# Side-chain preferences of a minibinder against a YdhG-like protein

The surface covered by the binder ran across several strands of the target and onto the adjoining loops and helices, mixing aromatic and aliphatic patches with basic side chains. The target was the YdhG-like domain-containing protein of Microbacterium sp. SLBN-146, and the binder was a 69-residue miniprotein with three helices. All structures and outcomes here were computed, so they are plausible predictions that no measurement has confirmed.

Target sequence: MPETPAMLPSDLPVEVALDRATGPRRAEAEELLTLYRELTGEEPVVWAGRIIGFGEHEYQYESGWSGRSPLLSFAPGAKHHTIYLAHDFSERWPELTARLGPHRASKVCLYLTRLTAVDRDALRTLLENTLAEARAHAR

Starting binder: DESEEEVLSALSGDPSDSDDEDRVFDLFMLGQAYIIKNGKVSKKFEKALKKVKELVQKFYEKFLKKLKQ

Predicted starting complex, target first:
Amino acid sequence: MPETPAMLPSDLPVEVALDRATGPRRAEAEELLTLYRELTGEEPVVWAGRIIGFGEHEYQYESGWSGRSPLLSFAPGAKHHTIYLAHDFSERWPELTARLGPHRASKVCLYLTRLTAVDRDALRTLLENTLAEARAHAR
Amino acid sequence: DESEEEVLSALSGDPSDSDDEDRVFDLFMLGQAYIIKNGKVSKKFEKALKKVKELVQKFYEKFLKKLKQ
Repeated sequence: MPETPAMLPSDLPVEVALDRATGPRRAEAEELLTLYRELTGEEPVVWAGRIIGFGEHEYQYESGWSGRSPLLSFAPGAKHHTIYLAHDFSERWPELTARLGPHRASKVCLYLTRLTAVDRDALRTLLENTLAEARAHAR
Repeated sequence: DESEEEVLSALSGDPSDSDDEDRVFDLFMLGQAYIIKNGKVSKKFEKALKKVKELVQKFYEKFLKKLKQ
């Protein structure tokens, strides 16, 4: 019996996820939508009611675990934007994160409280690098 | 490898102690990204990620129920 993927795309309107961003972050999330659409050439899809994803990749690993993942995605939020990037992006491109402006990072998440102080070219390059890697894995 | 152990350590924390759902979803994205990058993982890693997956599914089902109300 095939297992249901944990992350599921939906037909929900994009506003379902956008409405999680409050105050000035709402307009910023709309800016991110525009950027992601431009970078990917894809229309936004809401995943799991909270993640806005662009494009899709189905994967399966050795044990037979399978899943579906957007190629590029972000999650609007009440306290910050979550930008999902290539694994270990801070170690791989430290010059980009050094230019980026205020942020916090994990191995795959970039957390931005606001976009106002963010270097847009650095962010775009991180997203381009992430997208290129995701497309390579999808082949 | 060292990278797998770091991710496994994060996944093996008790997600039920998390103070919000966002942490659970971010943990799942981390584990998923690792599998996509490397193509294989240990059985211990799989077990840890499955527990996170179950929580993600539970939160999404809860979200869907609220949406129908």

The starting binder was the first running best. Numbered "positions" always belong to the binder.

## 1. Positions 25, 33 and 41

F to Y at position 25, A to F at position 33 and V to I at position 41 were together predicted to be neutral and were not kept. On helix 2, the tyrosine still lay against target A48 and R50 and also reached M7, while the new phenylalanine met target Y84 and V108. The loop isoleucine made no lasting contact. The added aromatic packing brought no evident benefit.

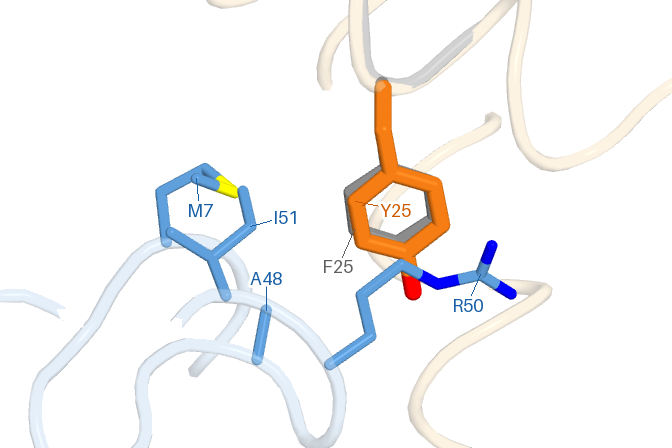
F to Y at position 25, with the old side chain gray, the new one orange and target M7, A48, R50 and I51 blue. Here and below, any dashes link polar atoms that lie close in one sampled model; the discussion ignores those that don't recur across predictions.

## 2. Positions 28, 34 and 53

F to Y at position 28, Y to M at position 34 and K to R at position 53 left computed binding about level, and the running best stood. The new hydroxyl hydrogen-bonded to target Y59, and methionine took over the contact with target H87. Arginine kept target W65 but lost the salt bridge to E3, so gains and losses may have cancelled.

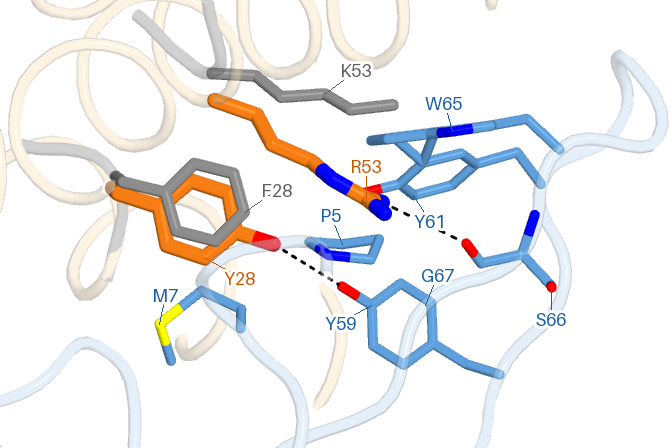
K to R at position 53 and F to Y at position 28, with target M7, Y59 and W65.

## 3. Positions 21 and 49

E to I at position 21 with L to I at position 49 was predicted to be damaging and was discarded. Nonpolar contact replaced the salt bridge from position 21 to target R50. On helix 3, isoleucine, which branches closer to the backbone than leucine, lost contact with target W65. Either change could have been responsible.

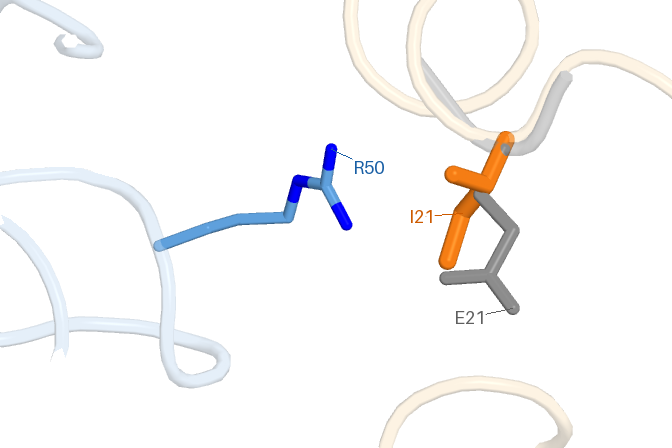
E to I at position 21, with target R50.

## 4. Positions 60 and 63

Y to S at position 60 and F to P at position 63 gave a large predicted loss and were rejected. Serine hydrogen-bonded to the backbone of target A48 but no longer reached L8. Proline retained target G49 while losing L12 and V16. Removing both rings probably uncovered this hydrophobic patch, and proline may also have strained helix 3.

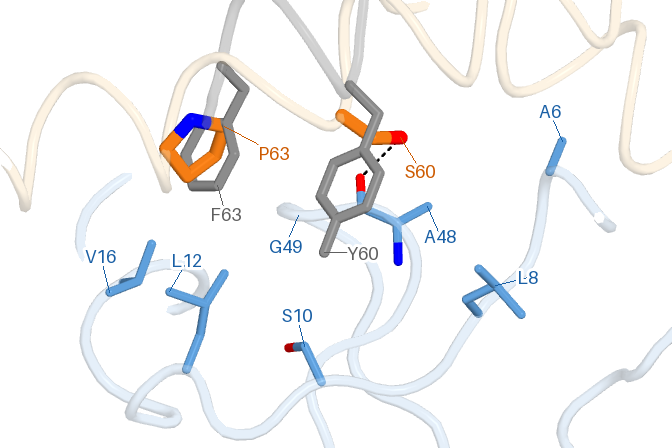
Y to S at position 60 and F to P at position 63, with target L8, L12, V16 and A48.

## 5. Positions 21 and 49

E to D at position 21 and L to Q at position 49 were predicted to be tolerated, though neither was adopted. Aspartate preserved the salt bridge to target R50, and glutamine still rested on target W65. Keeping these contacts may explain the contrast with trial 3.

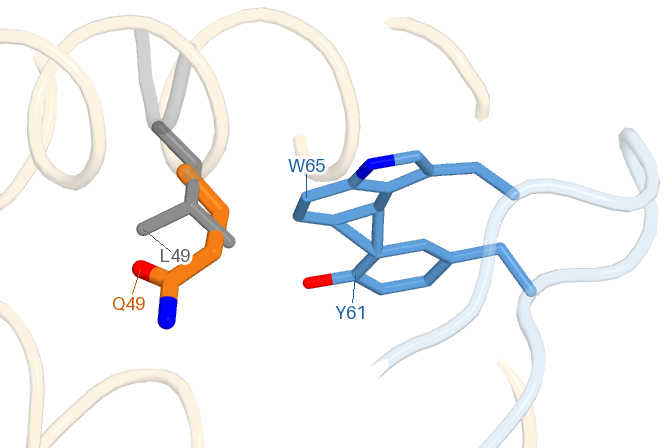
L to Q at position 49, with target Y61 and W65.

## 6. Positions 26 and 60

With D to L at position 26 and Y to R at position 60, the design was far less likely to bind, by the model, and was dropped. The aspartate had hydrogen-bonded to target Y84 and Y111, which a leucine side chain cannot do, and the tyrosine had covered nonpolar target L8 and A48. The mutant could not be placed reliably, so no new contacts were available to explain the loss.

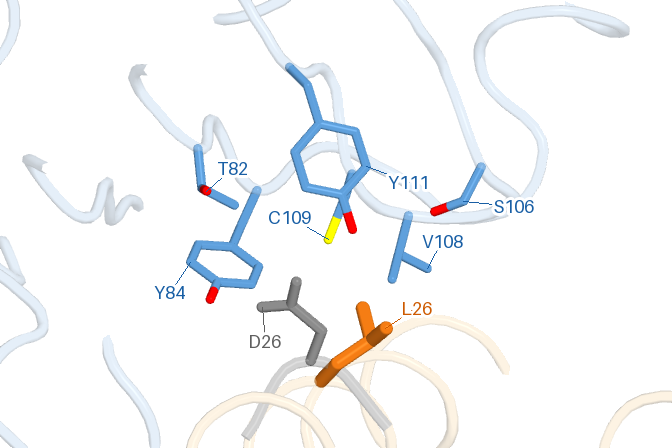
D to L at position 26, with target Y84, C109 and Y111.

## 7. Positions 26 and 56

D to G at position 26 and V to I at position 56 were predicted to be neutral, leaving the running best unchanged. Glycine gave up the hydrogen bonds to the target tyrosines, and isoleucine only grazed target A6. Binder D20 now bonded to target Y111, perhaps compensating for the missing aspartate.

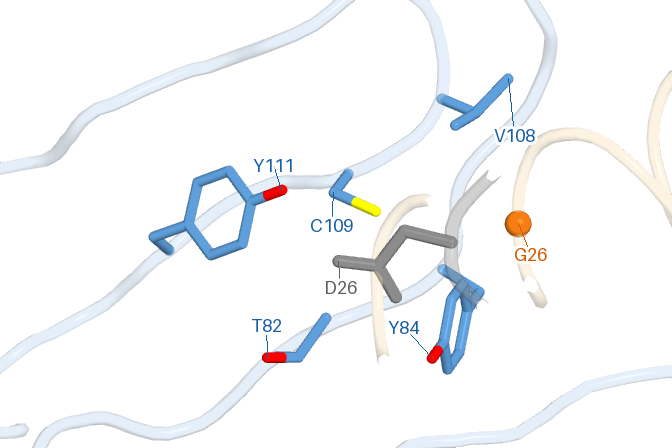
D to G at position 26, with target Y84, V108 and Y111.

## 8. Positions 21 and 22

After E to R at position 21 and D to E at position 22, computed binding went down, and both were set aside. The original acids had paired with target R20 and R50. Those salt bridges vanished, and the longer glutamate hydrogen-bonded to target H80 and T82 instead. An arginine beside this basic patch was plausibly unfavorable.

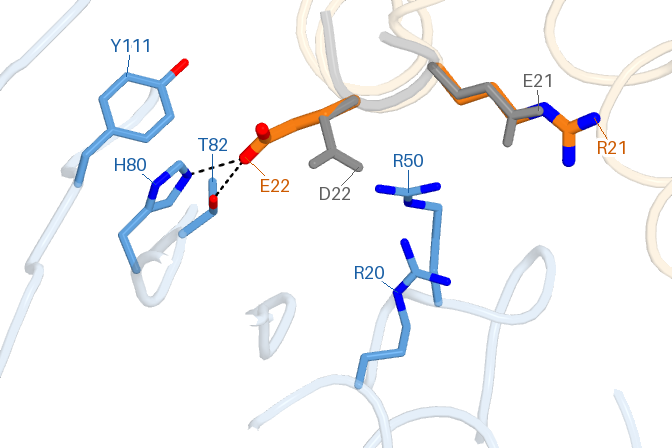
D to E at position 22 and E to R at position 21, with target R20, R50, H80 and T82.

## 9. Positions 53 and 63

K to Q at position 53 and F to H at position 63 were predicted to be tolerated but were not retained. Glutamine stayed on target W65 without the salt bridge to E3. Histidine only brushed target V16 and G49, but binder L64 reached target L12, possibly filling in for the phenylalanine.

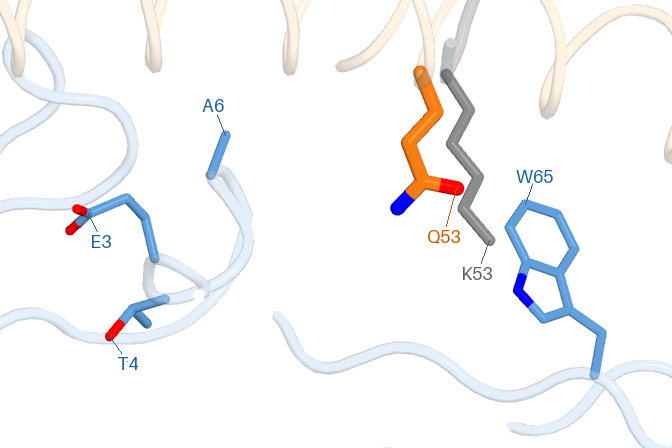
K to Q at position 53, with target E3, A6 and W65.

## 10. Positions 22 and 29

D to Q at position 22 and M to H at position 29 brought no clear predicted change and were not kept. Glutamine traded salt bridges for a hydrogen bond to target T82. Histidine kept methionine's contact with target Y84 and bonded to the backbone of L85 and V108. The binder shifted and lost contacts with target K107, which may have offset the new bonds.

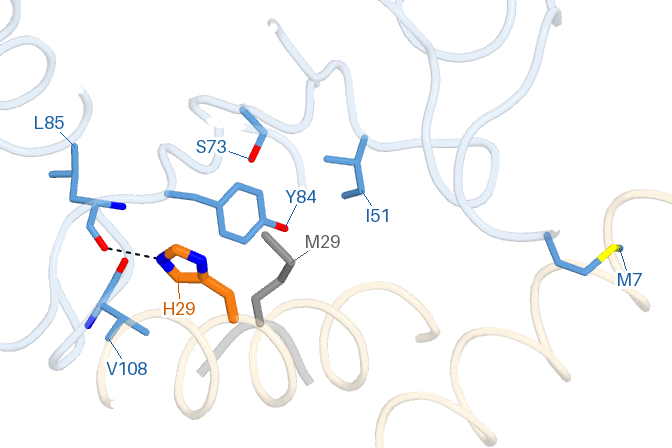
M to H at position 29, with target Y84, L85 and V108.

## 11. Positions 33 and 67

A to D at position 33 with L to A at position 67 was predicted to be neutral, so the running best remained. Aspartate added a hydrogen bond to target H87, while the short alanine near the end of helix 3 lost touch with target L12. The effects were presumably small or opposed.

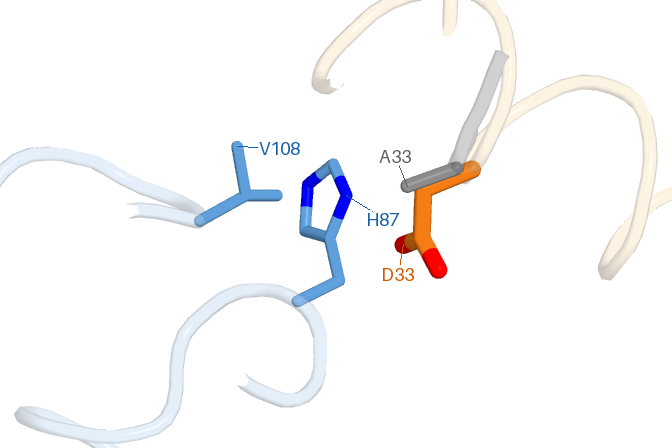
A to D at position 33, with target H87 and V108.

## 12. Positions 21 and 33

E to L at position 21 and A to R at position 33 held computed binding roughly steady and were not adopted. Leucine lay against target R50 without a salt bridge, and arginine reached target H87, V108 and the backbone of L71. Unless arginine compensated, this suggested that position 49 contributed to the loss in trial 3.

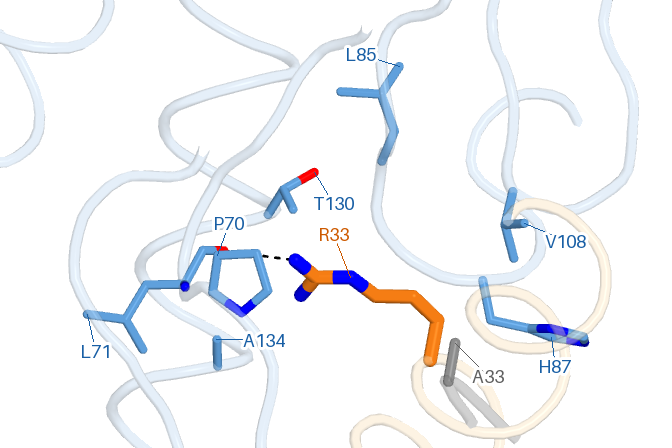
A to R at position 33, with target L71, H87 and V108.

## 13. Positions 6, 30 and 46

E to A at position 6, L to K at position 30 and E to Q at position 46 were predicted to be tolerated, without replacing the running best. Alanine removed the salt bridge from helix 1 to target K107. Lysine preserved packing against target K107 and V108, presumably through its aliphatic stem, and glutamine hydrogen-bonded to the backbone of target S63.

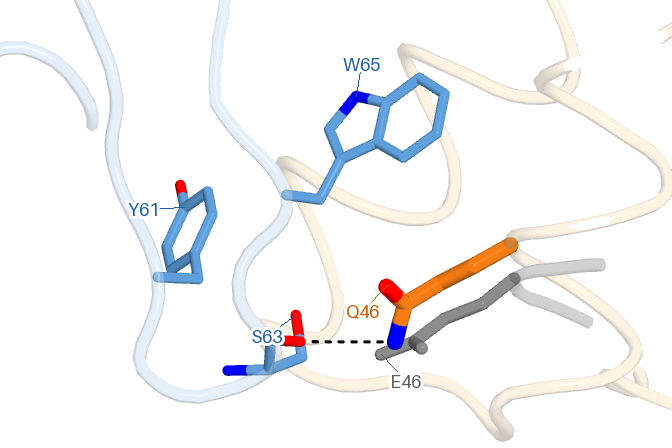
E to Q at position 46, with target Y61, S63 and W65.

## 14. Positions 50, 60 and 63

K to D at position 50, Y to M at position 60 and F to M at position 63 were predicted to be deleterious and were discarded. These positions lost contact with target W65, L8 and L12, respectively. Flexible methionines probably covered the hydrophobic patch less well than rings, although the short aspartate may also have contributed.

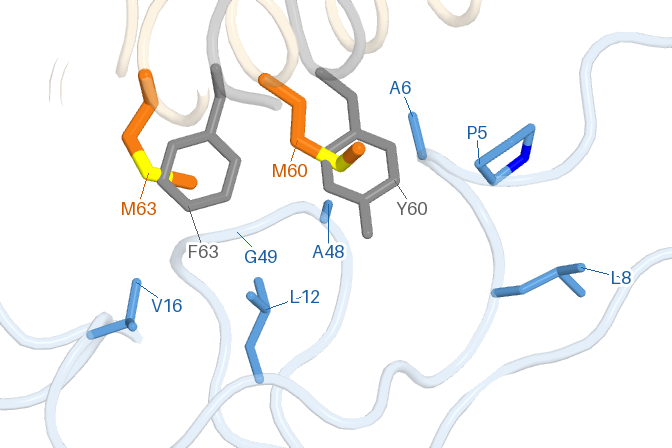
Y to M at position 60 and F to M at position 63, with target L8, L12, V16 and A48.

## 15. Positions 1, 37 and 63

D to S at position 1, K to N at position 37 and F to W at position 63 were predicted to be advantageous, and all entered the running best. Tryptophan covered target L12, V16 and G49 as phenylalanine had, perhaps more fully with its larger ring system. Asparagine hydrogen-bonded to target H137, whereas lysine had lain against H87. Position 1 made no persistent contact before or after. No single mutation could be credited.

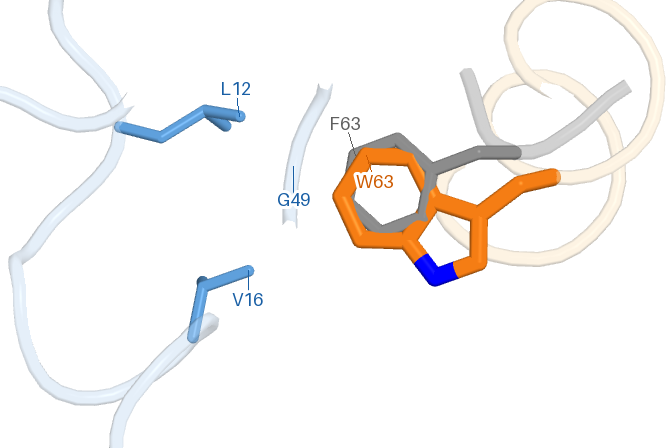
F to W at position 63, with target L12, V16 and G49.

## 16. Positions 6 and 30

E to S at position 6 and L to I at position 30 gave a predicted gain over the new running best and were carried forward. Serine replaced the salt bridge to target K107 with a hydrogen bond, and isoleucine kept K107 while exchanging target V108 for C109. Binder E2 also met target K107 and made a backbone hydrogen bond to D88, despite the two acids' like charge. A closer fit around these loops may explain the joint benefit.

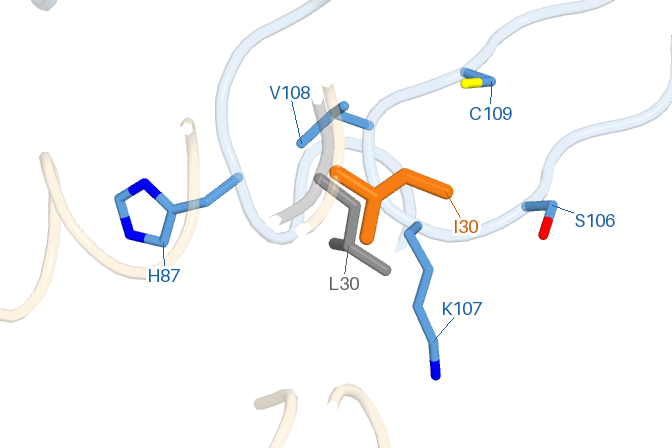
L to I at position 30, with target K107, V108 and C109.

## The resulting design and the target's preferences

The design from trial 16 was the best overall and was more likely to bind than the start, by the model. It carried S1, S6, I30, N37 and W63.

Final binder: SESEESVLSALSGDPSDSDDEDRVFDLFMIGQAYIINNGKVSKKFEKALKKVKELVQKFYEKWLKKLKQ

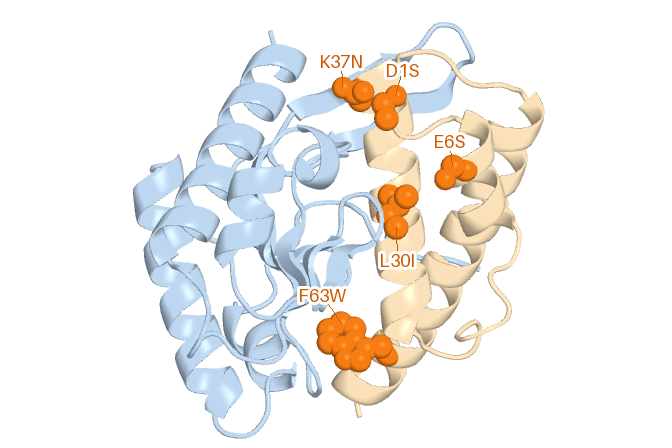
The final complex, with the target pale blue, the binder pale orange and side chains that differ from the start as orange spheres.

Helix 2 carried the center of the confidently modelled interface. The predictions favored a design with hydrophobic side chains at positions 25, 28, 29, 35 and 36, hydrogen-bonding ones at 26, 32 and 37, and acids at 21 and 22 facing the target arginines. Serine at position 6 with isoleucine at 30 suited the surroundings of target K107. Position 33 accepted aromatic, acidic and basic residues without evident gain.

On helix 3, the predictions favored tyrosine at position 60, a large aromatic at 63, and side chains at 49, 50 and 53 long enough to reach target W65. They argued against replacing the tyrosine, since every such trial gave a predicted loss, although it was never mutated alone. With the same caution about combined mutations, they disfavored proline or methionine at position 63, leucine at 26, isoleucine at 49, aspartate at 50, and losing the salt bridges of positions 21 and 22 together.